# Substitutions in a minibinder against a deazaflavin-dependent oxidoreductase

The target is a nitroreductase family deazaflavin-dependent oxidoreductase from the Terrabacteria group.

Target sequence: MFERLADRDFAYLTTTGRRTGKEHRIEIWFAVRDGRVYMLSGGGDRADWVRNLRKTPRVRLRIGTQTASAKARVLRAGTKEDELARQLLDGKYQGWHQGRRLSGWARNALPVAIELG

Starting binder sequence: MKEKMKKVMKIYKKMSEKEFIQFAKEKAGLTDNQVAELDFFLKSAESLKEVKMAIHQFLMENNLDVDVLLQ

Backbone model:
Amino acid sequence: MFERLADRDFAYLTTTGRRTGKEHRIEIWFAVRDGRVYMLSGGGDRADWVRNLRKTPRVRLRIGTQTASAKARVLRAGTKEDELARQLLDGKYQGWHQGRRLSGWARNALPVAIELG
Amino acid sequence: MKEKMKKVMKIYKKMSEKEFIQFAKEKAGLTDNQVAELDFFLKSAESLKEVKMAIHQFLMENNLDVDVLLQ
């Protein structure tokens, strides 16, 4: 669904406010791989959108004109998927490639996976 | 956005990073949590290119208009 939109600059992620239940939408960088969408939180667990999706993992994702309901999950440090997400984001937005050190942003951020369906 | 971020970077370059964080706090009305978040973003940046990215990403994630830092 989003594979053809992988070159867009921004996604729009809607989470559910953990206290109020109100929708909370952000504009954010993203990468697509194997039907999954990845994001990095530079604010880590401090960011409201991360706190929201930890409580309510059902989110809404828009890229271009395509909108879908999805499930979000914070990636566990040290896993292959954690490393992949950092590489994909740093590659797309900072020009990272194999053999280079990841940017400080990609090394220190908290990765999140978004799964459609 | 690119032109506005150039202006923000001119401001950033005129002061220390701690002074910039205080400037942003005052201009954008940042909460203490947002100040800590911005500090973490900037501490992770290892070049001026990464600083520009960090500031831009911080603004997007907090629904802050870049114009707030320019006025």

All structures and binding outcomes here are computed rather than measured.

1. Is the F41A mutant a stronger or weaker binder than the starting design? Much stronger, by prediction. In the binder's third helix, Phe41 rests against target Gly42, whereas alanine hardly reaches it. The gain comes despite a lost salt bridge between binder Glu46 and target Arg101, which suggests that the ring crowds the target's glycine-rich loop. This mutant becomes the baseline.

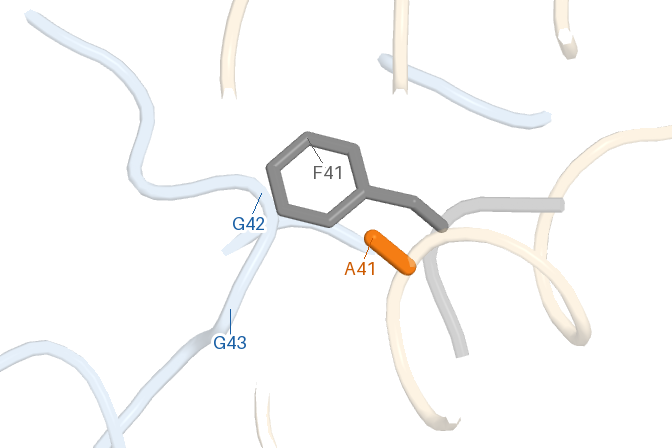
F41A beside target Gly42 and Gly43, with the old side chain in gray, the new one in orange and target residues in blue. Here and below, any dashes link polar atoms that lie close in one sampled model; the description keeps to bonds found in a majority of the models.

2. Which way does binding move with N33H and E37R together? Sharply downward, in the prediction. Both sit in the third helix. Binder Asn33 hydrogen-bonds to target Arg51 and the Arg46 backbone, while histidine only leans on Arg46. Binder Glu37 lies against target Gly43 and Ala47, while arginine bonds to the Gly42 backbone instead. Lost hydrogen bonds or added positive charge near the target's arginines could be responsible. The baseline stays.

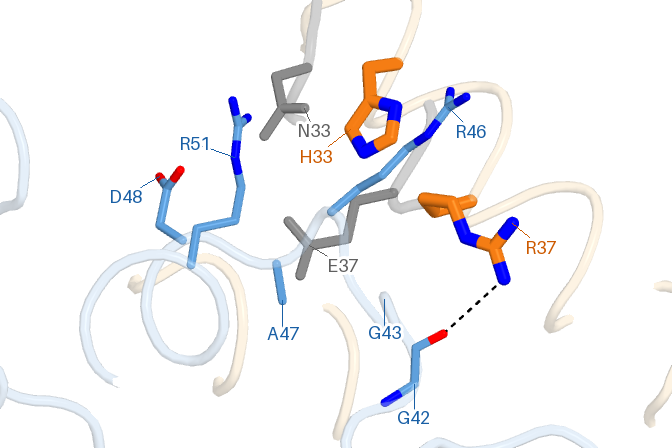
N33H and E37R with target Gly42, Gly43, Arg46, Ala47 and Arg51.

3. Does E50Q make this a better binder? No, it is predicted to make a worse one. In the binder's fourth helix, Glu50 hydrogen-bonds to the backbone of target Gly104. Glutamine keeps that bond and adds contact with target Ser103, but gives up the charge. Gly104 begins a helix, where exposed backbone NH groups generally welcome an acid, so the charge probably matters. Glutamate is retained.

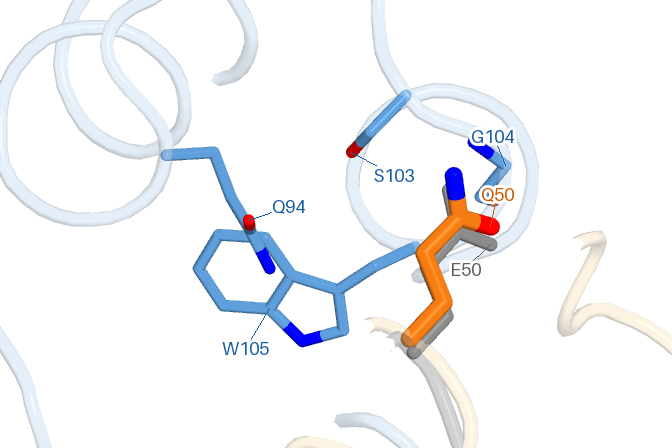
E50Q near target Ser103, Gly104 and Trp105.

4. Would E61R tighten or loosen the grip on the target? It is expected to loosen it greatly. Glu61, in the binder's fourth helix, sits against target Trp49 and hydrogen-bonds to it. The mutant cannot be placed reliably on the target, so its contacts are unknown, though a long, positive side chain may simply not fit here. It is set aside.

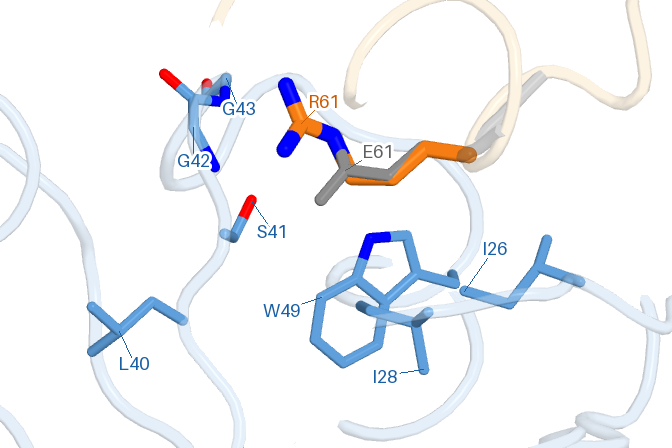
E61R, overlaid on the baseline's pose, among target Ile26, Ile28, Ser41 and Trp49.

5. If you tried E37D with E61Q, what outcome would you anticipate? A steep decline is predicted. In the baseline, binder Glu37 meets target Gly43 and Ala47, and binder Glu61 bonds to target Trp49. Shortening one acid and neutralizing the other looks conservative, yet leaves no trustworthy bound arrangement to inspect. Neither substitution can be blamed individually, and neither is kept.

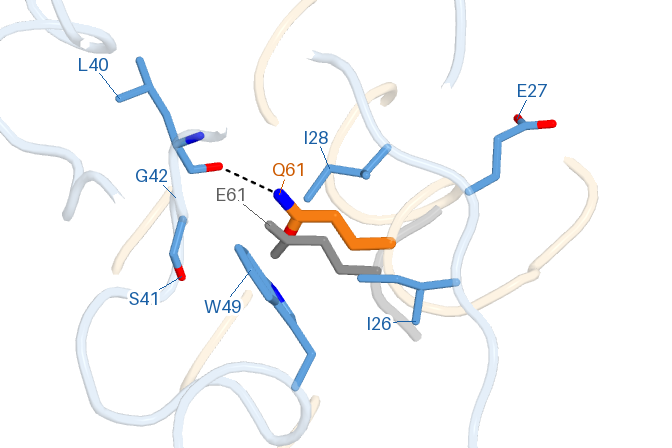
E61Q with target Ile26, Ile28, Ser41 and Trp49.

6. Is the S44Q mutant stronger or weaker than the baseline? Neither: its predicted binding is about on par. Ser44, in the binder's third helix, touches target Asn108. Glutamine preserves the contact, and a hydrogen bond involving backbone appears between the residues. That bond may do little more than replace bonds to water. Serine stays.

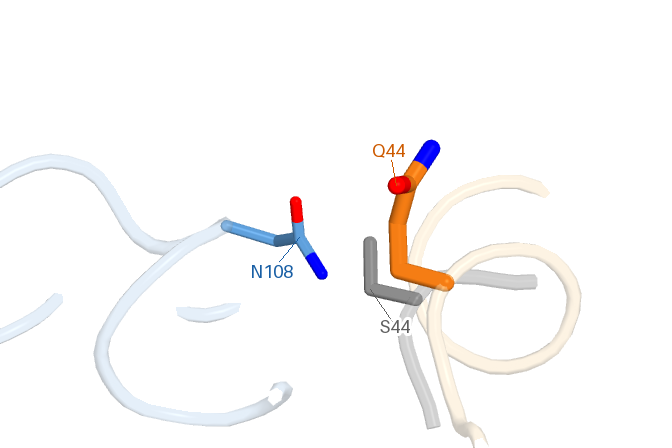
S44Q next to target Asn108.

7. In which direction does N33W shift binding? Downward, as computed. Tryptophan at binder position 33 still bonds to the backbone of target Arg46 and lies against both Arg46 and Arg51, but asparagine's hydrogen bond to Arg51 is gone. Binder Glu61 also picks up contact with target Ile28. The added packing apparently does not make up for losing a small, well-placed polar group, and the baseline holds.

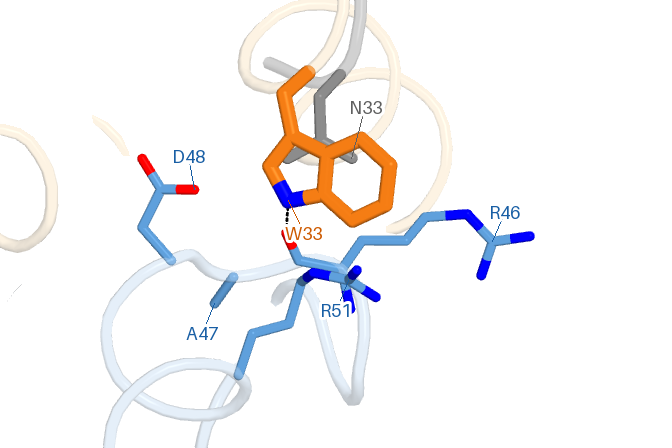
N33W alongside target Arg46 and Arg51.

8. Does E50D improve the binder? Yes, it is predicted to. Where binder Glu50 bonds to the backbone of target Gly104, aspartate bonds to the backbones of both Gly104 and Trp105 and nestles against Gly104. Binder Lys49 also comes into contact with target Gln94. The shorter side chain seems to present the same charge in a better position to cap the target's helix. This mutant, carrying F41A and E50D, is the new baseline.

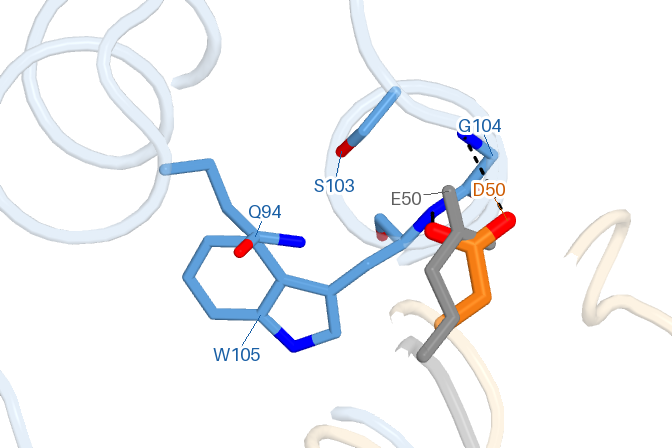
E50D with target Gln94, Gly104 and Trp105.

9. Would K49T with M53R tighten or loosen the grip? Loosen it, according to the prediction. In the binder's fourth helix, threonine largely gives up Lys49's contact with target Gln94. Binder Met53 lies among target Trp29, Gln94 and Trp105; arginine still meets both tryptophans and hydrogen-bonds to Gln94 and the Tyr93 backbone. Elsewhere, binder Glu37, Met60 and Glu61 lose their respective contacts with target Gly43, Ile28 and Ser41. These losses may outweigh the new bonds, though the substitutions cannot be judged separately. Both are dropped.

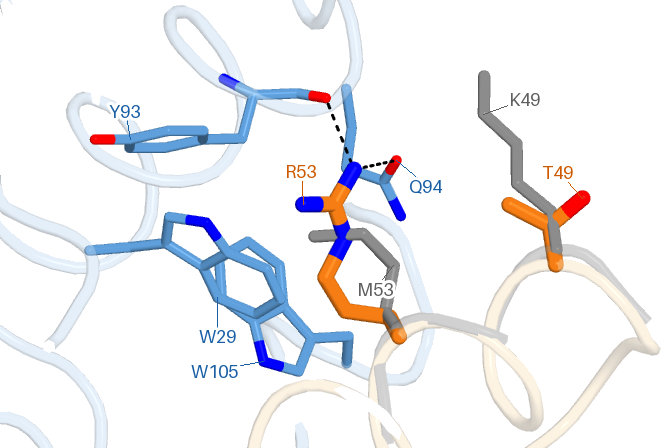
K49T and M53R near target Trp29, Tyr93, Gln94 and Trp105.

10. What would you expect from combining F40E and Q57F? A large decline in predicted binding. Phe40, in the binder's third helix, rests on target Arg46. Gln57, in its fourth, touches target Trp29 and hydrogen-bonds to Trp105 and the Leu40 backbone. No dependable complex emerges for the mutant. Phenylalanine's side chain cannot form glutamine's hydrogen bonds, and glutamate lacks a ring's broad surface, so either could be at fault. The baseline is unchanged.

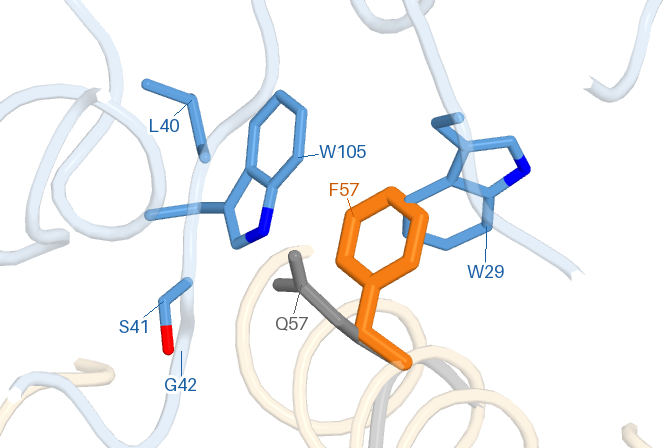
Q57F, overlaid on the baseline's pose, with target Trp29, Leu40 and Trp105.

11. Which way does binding go when N33W is paired with E37Q? Downward: modelled binding deteriorates. Binder Asn33's bond to the backbone of target Arg46 gives way to tryptophan contact with Arg51. Binder Glu37 touches target Gly43, Arg46 and Ala47, whereas glutamine keeps only Arg46. Since N33W alone is unfavorable on an earlier baseline, the decline need not come from E37Q. Neither is carried forward.

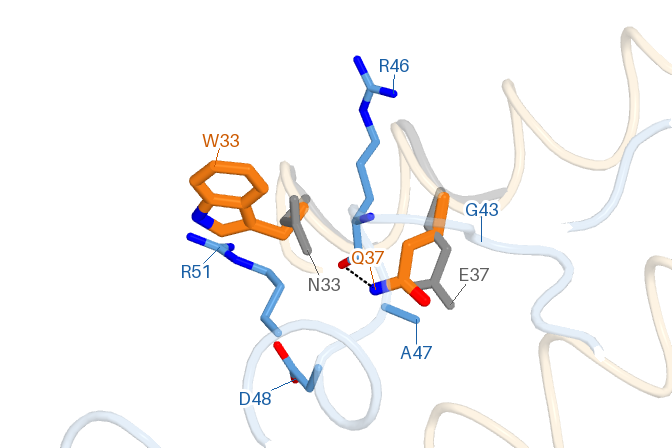
N33W and E37Q beside target Gly43, Arg46, Ala47 and Arg51.

12. Does M60K give a better binder? No, a far worse one is predicted. Met60, in the binder's fourth helix, spreads across target Phe10, Glu27, Ile28 and Trp29. Lysine keeps the aromatic contacts and forms a salt bridge with Glu27, but no longer meets Ile28. Placing a charge on this largely hydrophobic patch probably costs more than the salt bridge returns. Methionine remains.

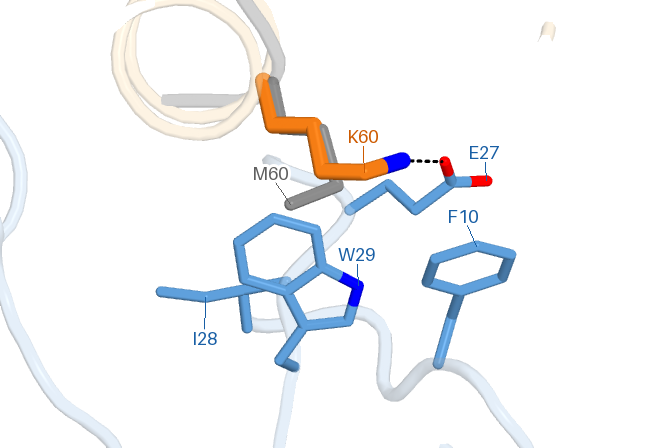
M60K among target Phe10, Glu27, Ile28 and Trp29.

13. Would D50A tighten or loosen the hold on the target? Loosen it considerably, by computation. Binder Asp50's hydrogen bonds to the backbones of target Gly104 and Trp105 disappear, and alanine merely grazes Trp105. Binder Glu46 also loses touch with Gly104. A methyl group cannot accept hydrogen bonds, which supports reading the acid as an anchor. Aspartate is kept.

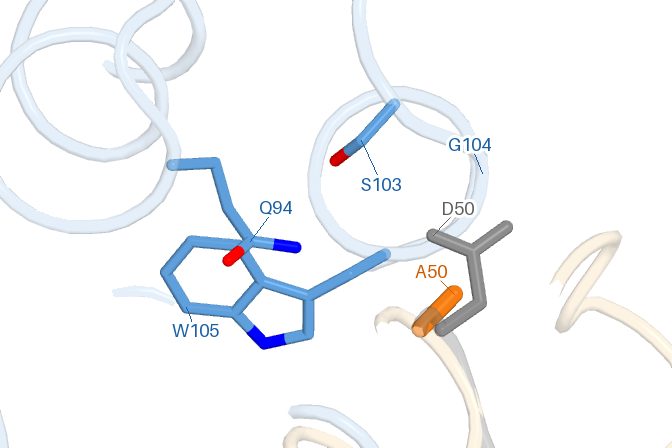
D50A near target Gly104 and Trp105.

14. If you tried A41Y, what would you anticipate for binding? A large predicted decline. Binder Ala41 scarcely meets target Gly42, while tyrosine presses on Gly42 and Gly43 and hydrogen-bonds to the Gly42 backbone. Meanwhile, binder Glu37 loses target Gly43 and Arg46, and binder Met60 loses target Ile28. As with phenylalanine, a ring here seems to keep the binder from seating well. Alanine stays.

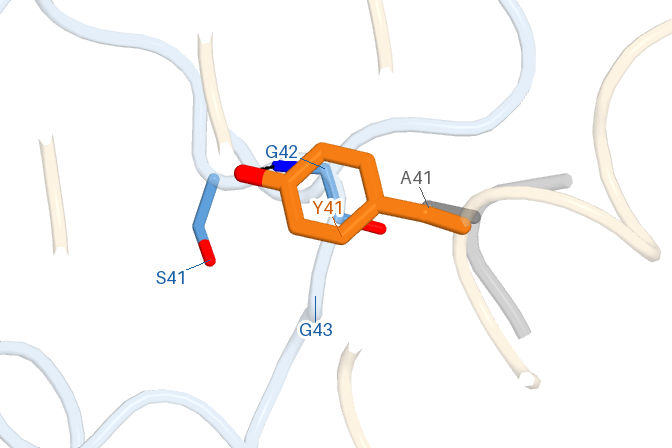
A41Y beside target Ser41, Gly42 and Gly43.

15. Would the D50V mutant bind more strongly or more weakly than the baseline? Far more weakly, the prediction indicates. Valine only brushes target Gln94, Ser103, Gly104 and Trp105, without the bonds that binder Asp50 makes to the target's backbone. Binder Glu46 and Lys49 also lose contact with target Gly104 and Gln94, respectively. Valine is close to aspartate in size, so the missing carboxylate is the likely cause. The baseline stands.

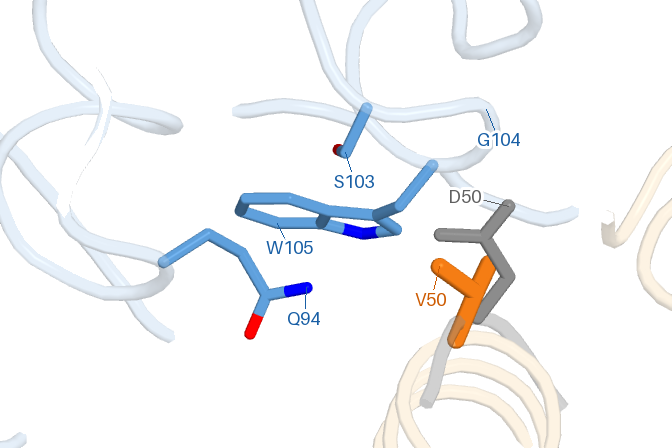
D50V with target Gln94, Ser103, Gly104 and Trp105.

16. In which direction do A36S and E61V together move binding? Upward: predicted binding improves. Position 36, in the binder's third helix, only skims target Arg46 as either alanine or serine. Binder Glu61 hydrogen-bonds to target Ser41, Trp49 and the Gly42 backbone, whereas valine settles against Ile26, Ile28 and Trp49. Binder Phe40 gains contact with target Gly44, while binder Glu37, Gln57 and Met60 lose their respective links to target Gly43, Trp105 and Ile28. A compact hydrophobic fit at position 61 is a plausible explanation, but neither substitution is tested alone. Both are kept.

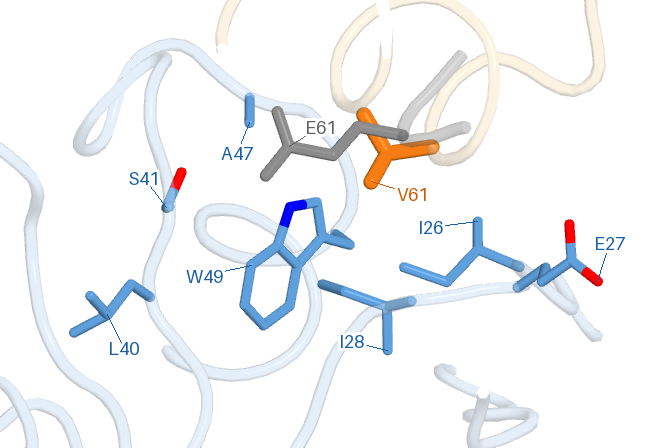
E61V among target Ile26, Ile28, Ser41 and Trp49.

The best design overall carries A36S, F41A, E50D and E61V. It is predicted to bind far better than the starting design, and its interface is modelled with confidence.

Final binder sequence: MKEKMKKVMKIYKKMSEKEFIQFAKEKAGLTDNQVSELDFALKSAESLKDVKMAIHQFLMVNNLDVDVLLQ

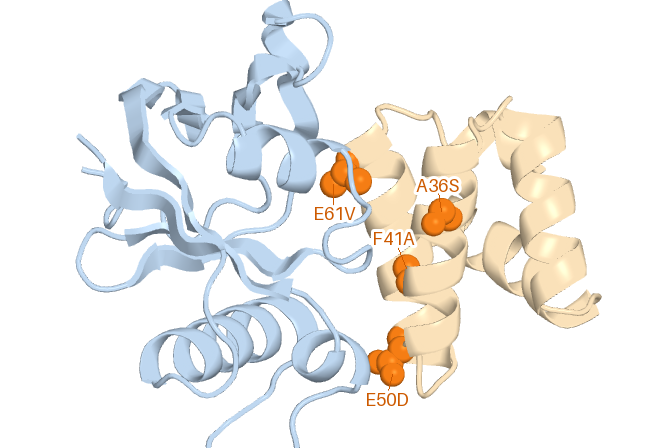
The whole final complex, with the target in pale blue, the binder in pale orange and the side chains that differ from the start as orange spheres.

What does this target want from a binder? Along the binder's fourth helix, the predictions favor a short acid at position 50, bonded to the backbones of target Gly104 and Trp105. They also favor hydrophobic side chains: binder Met53 against target Trp29 and Trp105, binder Met60 against target Phe10 and Trp29, and binder Val61, tested only alongside Ser36, against target Ile26, Ile28 and Trp49. Among these, binder Gln57 supplies hydrogen bonds to the backbones of target Leu40 and Gly42.

On the binder's third helix, the predictions favor a small residue at position 41, facing the target's glycine-rich loop, and asparagine over tryptophan at position 33. Binder Glu37 and Phe40 lie against target Arg46, though their individual worth is untested, and position 44 accepts serine or glutamine.

The predictions disfavor aromatic bulk at binder position 41, an uncharged residue at 50, lysine at 60 and arginine at 61. Extra hydrogen bonds or salt bridges do not ensure better predicted binding when the side chain's size or charge is a poor match for its surroundings.